Design review of a nanobody against a bacterial response regulatory domain

The target is a bacterial protein containing a response regulatory domain, and the sequence used may cover only that domain. The site is a mostly helical surface where leucine, methionine and phenylalanine side chains lie among charged residues and histidine-bearing loops.

Target sequence: MLVEDDRSIRRYLEVILQRAGYSVITAADGLEAMKAALASRIDAVVTDAIMPHLNGYELCRFLRHHPKFASLPVVLLSGLEHAQAASATDRADIYLSKPVRPDELTNCLARLLLKAA

Starting binder, a 126-residue nanobody: EVQLQASGGGLVQAGGSLRLSCAASGRISSDSITAWFRQAPGKEREFVTAIMLINGVSSYTDSVKGRFTISRDNAKNTVYLEMNSLKPEDTAVYYCATIQLIPDDGDRGRVAEDYWGQGTQVTVSS

Modelled complex:
Amino acid sequence: MLVEDDRSIRRYLEVILQRAGYSVITAADGLEAMKAALASRIDAVVTDAIMPHLNGYELCRFLRHHPKFASLPVVLLSGLEHAQAASATDRADIYLSKPVRPDELTNCLARLLLKAA
Amino acid sequence: EVQLQASGGGLVQAGGSLRLSCAASGRISSDSITAWFRQAPGKEREFVTAIMLINGVSSYTDSVKGRFTISRDNAKNTVYLEMNSLKPEDTAVYYCATIQLIPDDGDRGRVAEDYWGQGTQVTVSS
């Protein structure tokens, strides 16, 4: 699942993931993302850190504390000033800096999905 | 069908407190997330807070952190919003909403539905 509030960035990242062979579900904020995760089978989450409403850090915390999603692979896309320490329970699996490189994103997802399998 | 009823609004002076209630009729899944939103006149609806009903884990928008507390009483199918240290900028109609899983029969598919309550007016005078 791809969670990004900017339509242009969301489309760019969606195309990258589709060309790598992934099926992509999109959400524009963290509450929409939680709704989609509850309604669909999700194998990994790629989320922007800064979004309106439930942001990417809070989305990750909700996923980690939900019985069904506690082990769900999460990649958090952060700005240059992001490197915040979360509690050990609330951490994403990988933090990527923007701008996101296509190979960097697809390589980290491939690794995480092999580990989660 | 789930119906939500928000109540507890009113007029209060700045620095005052109110407790809002979001009572549900019908069955609420423990996987549900209940959220409060607010809409001031001439503004778009904004997120205030959310709680996972299964474990009580909650999140707050920055402008209300430390002042508002969301809680749940699963036995009464009710979610509460305790609002302390109220400011005039908290003046809005407050809405509760629940995101609920409805299991698909026979194949374990799931449908998530949004249920919204009627709003309750909160007015904070300076």

Numbering is sequential along each chain and follows no antibody scheme. Every structure and binding outcome here is predicted, and none is measured.

At the start, the binder's CDR2 loop surrounds target Phe62, with hydrogen bonds to nearby Glu58, Arg61 and His65. Ile33 in CDR1 meets target Met34 and Phe62, framework Phe37 and Phe47 cover target Leu31, and CDR3 lies along target Lys35 and Leu38. Each variant is made from the best design so far and compared with it.

1. In the I54T, I99D variant, predicted recognition of the target is far poorer. Binder Ile54 originally rests against target Pro67, and binder Ile99 against target Lys35. Aspartate could in principle pair with that lysine, but no reliable complex emerges. Lost nonpolar contact is a plausible cause, though the two changes cannot be separated.

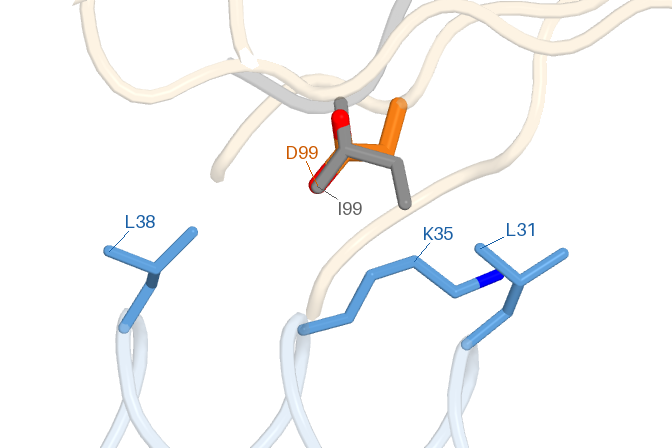
I99D beside target Leu31, Lys35 and Leu38, with the old side chain gray, the new one orange and target residues blue. The close-ups each come from a single predicted structure, whose polar contacts are dashed; the description keeps to bonds found in a majority of the models.

2. V57Y, L101F and R110M in the binder are expected to lower affinity sharply. Before the changes, Val57 fits against target Arg61, Phe62 and His65, and Leu101 against target Leu38. The variant cannot be placed with confidence. Its larger rings may crowd the site, outweighing any relief from removing the positive Arg110 near target Lys68.

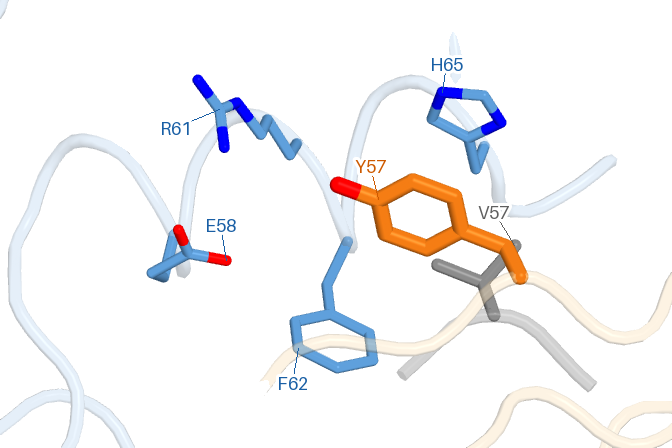
V57Y with target Glu58, Arg61, Phe62 and His65.

3. For the I33V, R110E variant, computed affinity declines. Ile33 sits against target Met34 and Phe62, whereas the shorter valine only grazes them and Leu31. Glu110 removes the like-charge pairing with target Lys68 but finds no lasting partner. Thinner packing at binder position 33 is the likelier explanation.

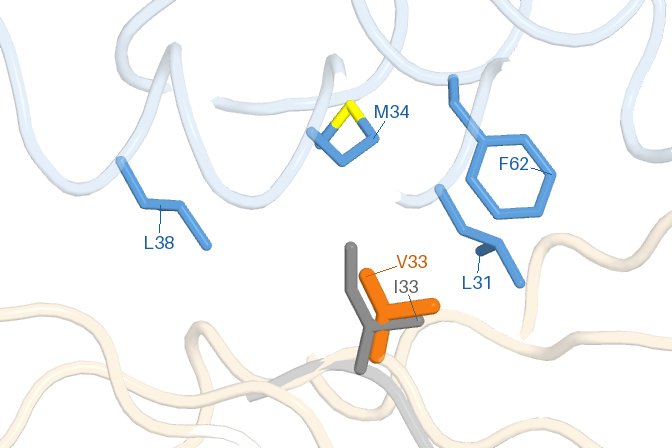
I33V with target Leu31, Met34, Leu38 and Phe62.

4. The D31G, N55Y, A112L variant is predicted to be a much weaker binder than the best design so far. It replaces Asn55, which hydrogen-bonds to the backbone of target His65, enlarges Ala112 beside target Lys35, and removes Asp31, which brushes target Leu38 and His66. Without a dependable structure, lost bonding, crowding and added loop flexibility all remain possible causes.

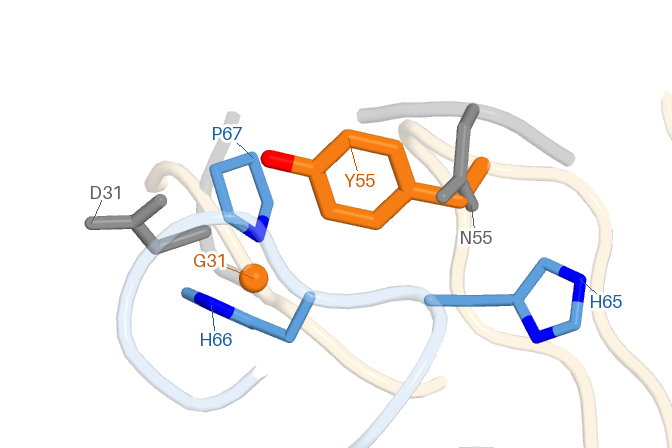
N55Y and D31G with target His65, His66 and Pro67.

5. In simulations of the complex, the S59R, R110W variant binds far less favorably. Binder Ser59 hydrogen-bonds to target Glu58 and touches Phe62 beside it. Arginine would complement the glutamate's charge but may be too long for this spot, while Trp110 adds bulk where arginine approached target Lys68. No trustworthy binding geometry is available to test either idea.

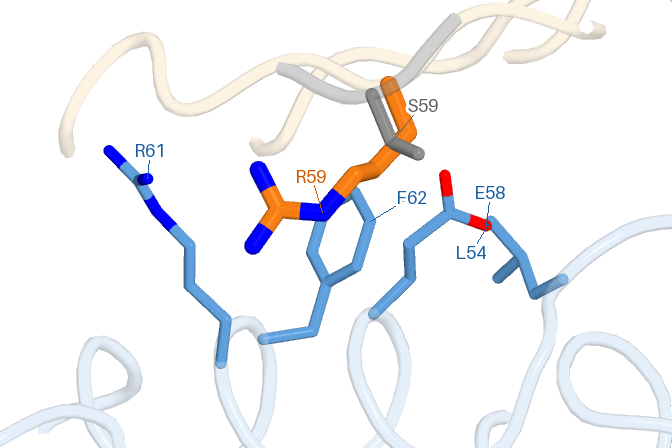
S59R with target Leu54, Glu58, Arg61 and Phe62.

6. In the A50Q, I54V, S58R variant, modelled recognition is much poorer. In the starting CDR2, Ala50 lies against target Phe62, Ile54 meets target Pro67, and the Ser58 backbone bonds to target Arg61. Glutamine may crowd the phenylalanine and the new arginine may repel Arg61, but the variant's placement is too uncertain to tell.

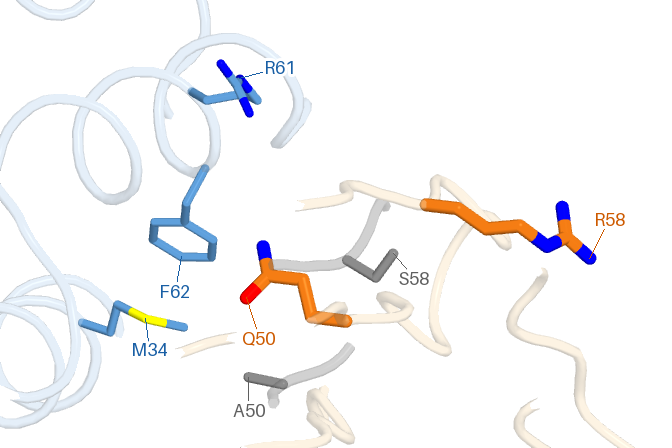
A50Q and S58R with target Met34, Arg61 and Phe62.

7. I33F and D114F in the binder are expected to raise affinity. Phe33 lies against target Leu31 and Met34, where isoleucine met Met34 and Phe62. Phe114 gives up a salt bridge to target Lys35 but stays against that residue and also reaches Leu31. Elsewhere, binder Asp31 gains a backbone hydrogen bond to target His66, and binder Ile99 reaches target Leu38. Fuller burial of Leu31 plausibly repays the lost charge pair. Both changes are carried forward.

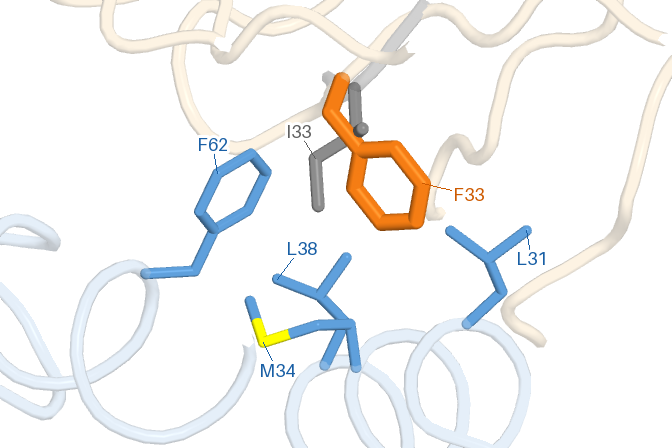
I33F with target Leu31, Met34, Leu38 and Phe62.

8. For the G109P, R110Q variant, predicted affinity improves. Neither CDR3 position holds a stable contact with the target immediately before or after the changes, so contacts do not explain the gain. Proline may stiffen the loop, and glutamine removes a positive charge, but any benefit from either is conjecture. Both changes are kept.

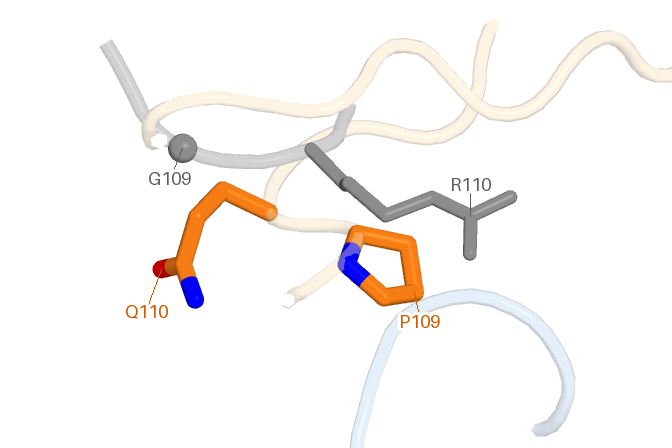
R110Q and G109P, with the earlier binder laid onto the variant's pose and no target residue close enough to draw.

9. The I99L, F114I variant is a weaker binder in the model than the best design so far. Leu99 keeps target Lys35 and Leu38 and adds Met34, while Ile114 still meets target Leu31 and Lys35. Binder Phe33 and Phe47 also gain contacts, but binder Asp31 loses its hold on target His66 and Lys68, including the hydrogen bond. The added packing apparently fails to offset losing that hold or the ring at position 114.

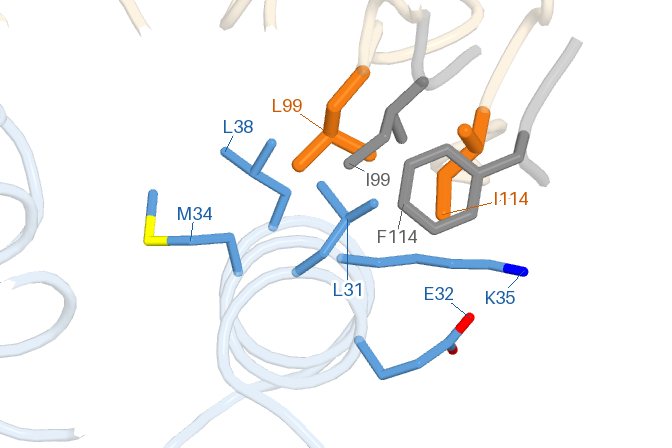
I99L and F114I with target Leu31, Met34, Lys35 and Leu38.

10. In simulations, the S58W, S59N variant binds much less favorably. Trp58 preserves the backbone bond to target Arg61. Asn59 trades serine's hydrogen bond with target Glu58 for one to that residue's backbone, and lies against target Leu54, Glu58 and Phe62. Farther away, binder Asp31 leaves target Lys68 and binder Ala112 leaves target Ala39, suggesting that extra bulk in CDR2 shifts the binder.

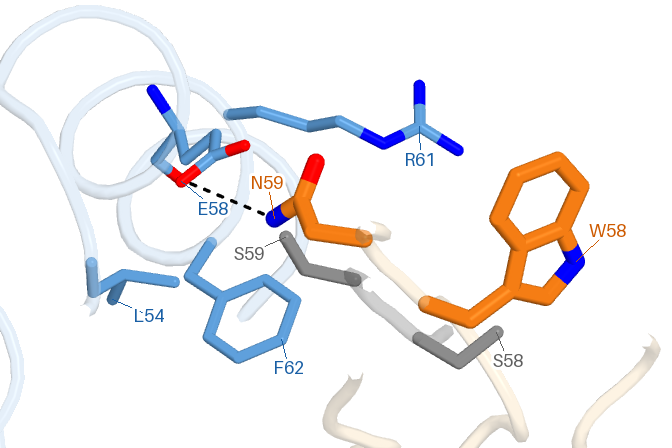
S59N and S58W with target Leu54, Glu58, Arg61 and Phe62.

11. In the S59W, A112D, F114G variant, computed recognition is far poorer. Tryptophan replaces the small serine bonded to target Glu58, aspartate puts charge where alanine met target Lys35 and Ala39, and glycine removes the ring covering target Leu31 and Lys35. Any of these could hurt, and no credible complex is obtained to distinguish them.

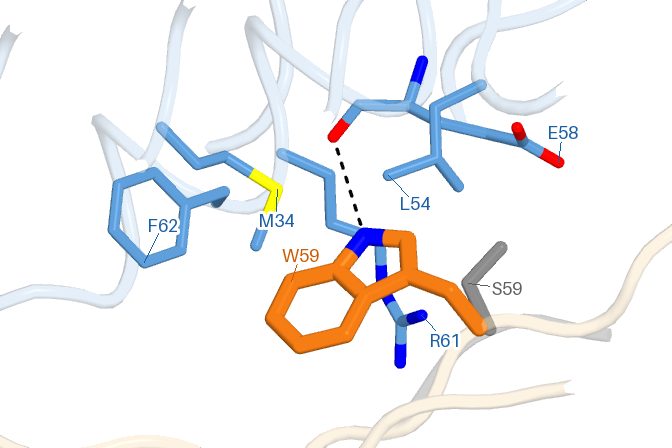
S59W with target Leu54, Glu58, Arg61 and Phe62.

12. M52L and F114D in the binder are expected to lower affinity greatly. Leu52 retains methionine's contacts with target Phe62 and His65 but misses His66. Asp114 restores the salt bridge to target Lys35 while giving up Leu31, and binder Ile99 slips off target Leu38. This suggests that the charge pair is a poor substitute for the ring, although neither change is tested alone.

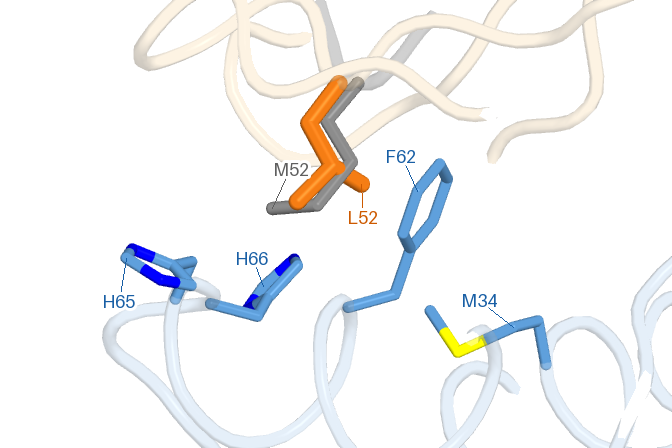
M52L with target Met34, Phe62, His65 and His66.

13. For the F33I, E113K, F114S variant, modelled affinity declines steeply. Ile33 returns to target Met34 and Phe62, abandoning Leu31 and Leu38. Ser114 hydrogen-bonds to target Lys35 but no longer covers Leu31, and Lys113 loses glutamate's faint contact with the same lysine. Binder Asp31 also loses its bond to target His66. Removing both rings is the likeliest cause.

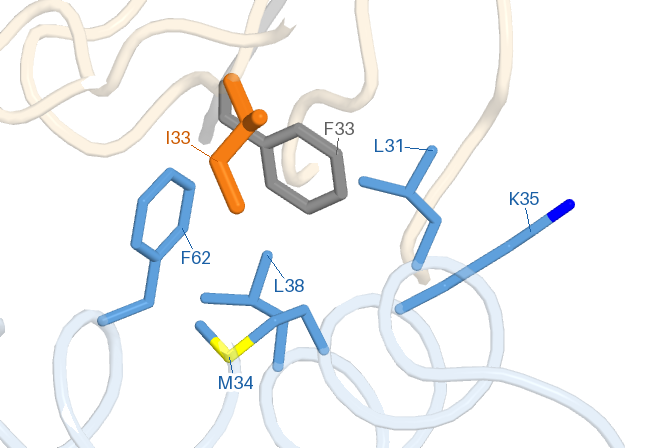
F33I with target Leu31, Met34, Leu38 and Phe62.

14. The F33M, S58G, I99Y variant is predicted to be a far weaker binder. Met33 keeps target Leu31 and Met34, and Tyr99 keeps target Lys35, but both lose Leu38. Gly58 maintains the backbone bond to target Arg61. Binder Asp31 comes away from target His66 and Lys68, so the altered side chains may be unseating CDR1.

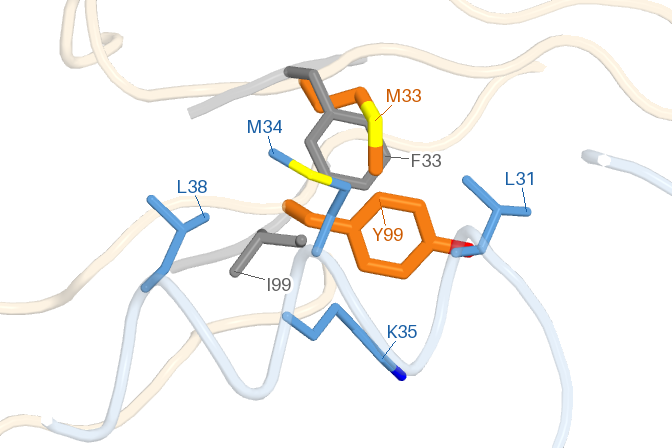
F33M and I99Y with target Leu31, Met34, Lys35 and Leu38.

15. In the simulated complex, the S58W, L101P, E113R variant binds far less favorably. Trp58 loses the backbone bond to target Arg61, and Pro101 only skims target Leu38, which leucine covered. Arg113 stays as marginal to target Lys35 as glutamate was. Binder Ala112 takes over contact with Leu38 from binder Ile99, hinting that proline reshapes CDR3.

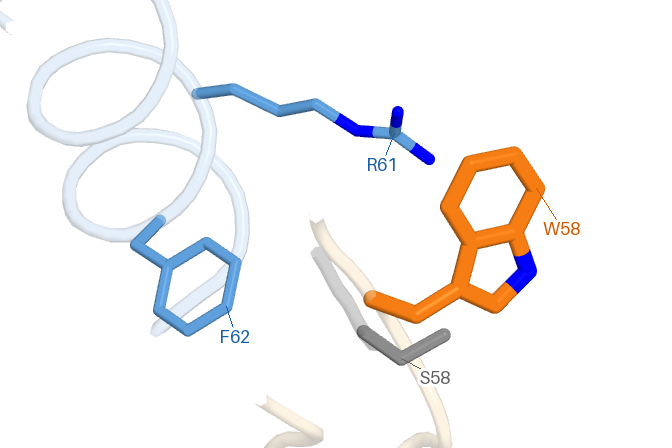
S58W with target Arg61 and Phe62.

16. In the F33Y, I99F, P109Y variant, predicted recognition is much poorer. Tyr33 brings a hydroxyl to a position facing the nonpolar target Leu31, Met34 and Leu38, while Phe99 adds bulk where isoleucine met target Lys35 and Leu38. Tyr109 replaces a proline with no lasting target contact. Crowding is plausible, but the model settles on no convincing arrangement.

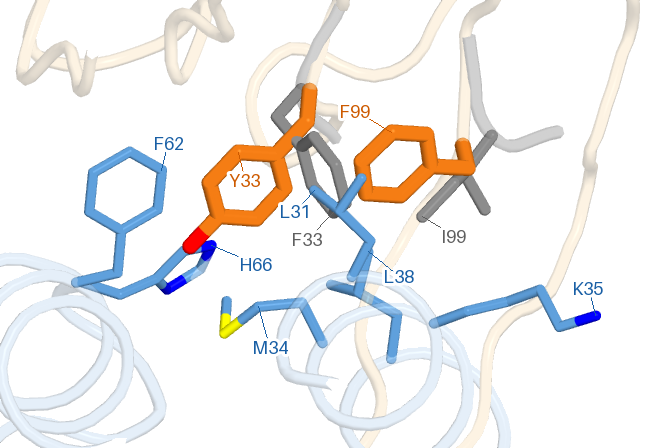
F33Y and I99F laid onto the earlier design's pose, with target Leu31, Met34, Lys35 and Leu38.

17. M52L, S58A and I99V in the binder are expected to raise affinity. Leu52 here keeps methionine's contacts with target Phe62, His65 and His66, and Ala58 keeps the backbone bond to target Arg61. Val99 stays on target Lys35 but loses Leu38. The contacts do not account for the gain, though more compact side chains may ease the fit. All three changes are kept.

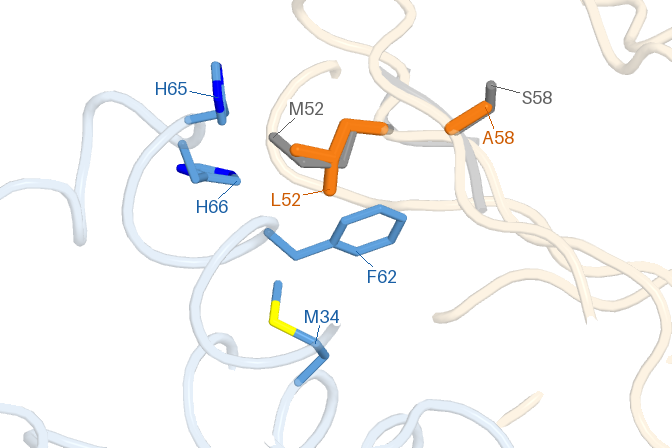
M52L and S58A with target Met34, Phe62, His65 and His66.

The best design overall is variant 17, which carries I33F, M52L, S58A, I99V, G109P, R110Q and D114F. It is predicted to bind far better than the start, and its interface is modelled with confidence.

Final sequence: EVQLQASGGGLVQAGGSLRLSCAASGRISSDSFTAWFRQAPGKEREFVTAILLINGVASYTDSVKGRFTISRDNAKNTVYLEMNSLKPEDTAVYYCATVQLIPDDGDRPQVAEFYWGQGTQVTVSS

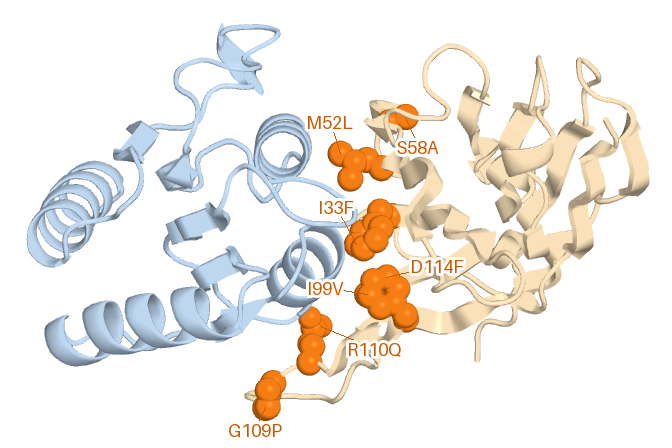
The whole final complex, with the target pale blue, the binder pale orange and side chains that differ from the start as orange spheres.

The predictions favor nonpolar cover over target Leu31, Met34, Lys35 and Leu38. Binder Phe33 and Phe114 supply it, supported by Phe37, Phe47, Leu101 and Ala112. Every variant replacing Phe33 or Phe114 fares worse, even when it offers the lysine a salt bridge or hydrogen bond. Binder position 99 does best with valine or isoleucine, and it need not reach target Leu38.

Around target Phe62, the predictions favor a compact CDR2, with small side chains at 50 and 58 and aliphatic ones at 52, 54 and 57. They also favor keeping the hydrogen bonds from binder Ser59 to target Glu58, from binder Asn55 to target His65, and from the binder backbone at 58 and 31 to target Arg61 and His66, respectively. Variants with more bulk at binder positions 50, 55 or 57 to 59, a ring or an acid at 99, or proline at 101 are all disfavored. Because every variant combines changes, these preferences for individual positions remain inferences.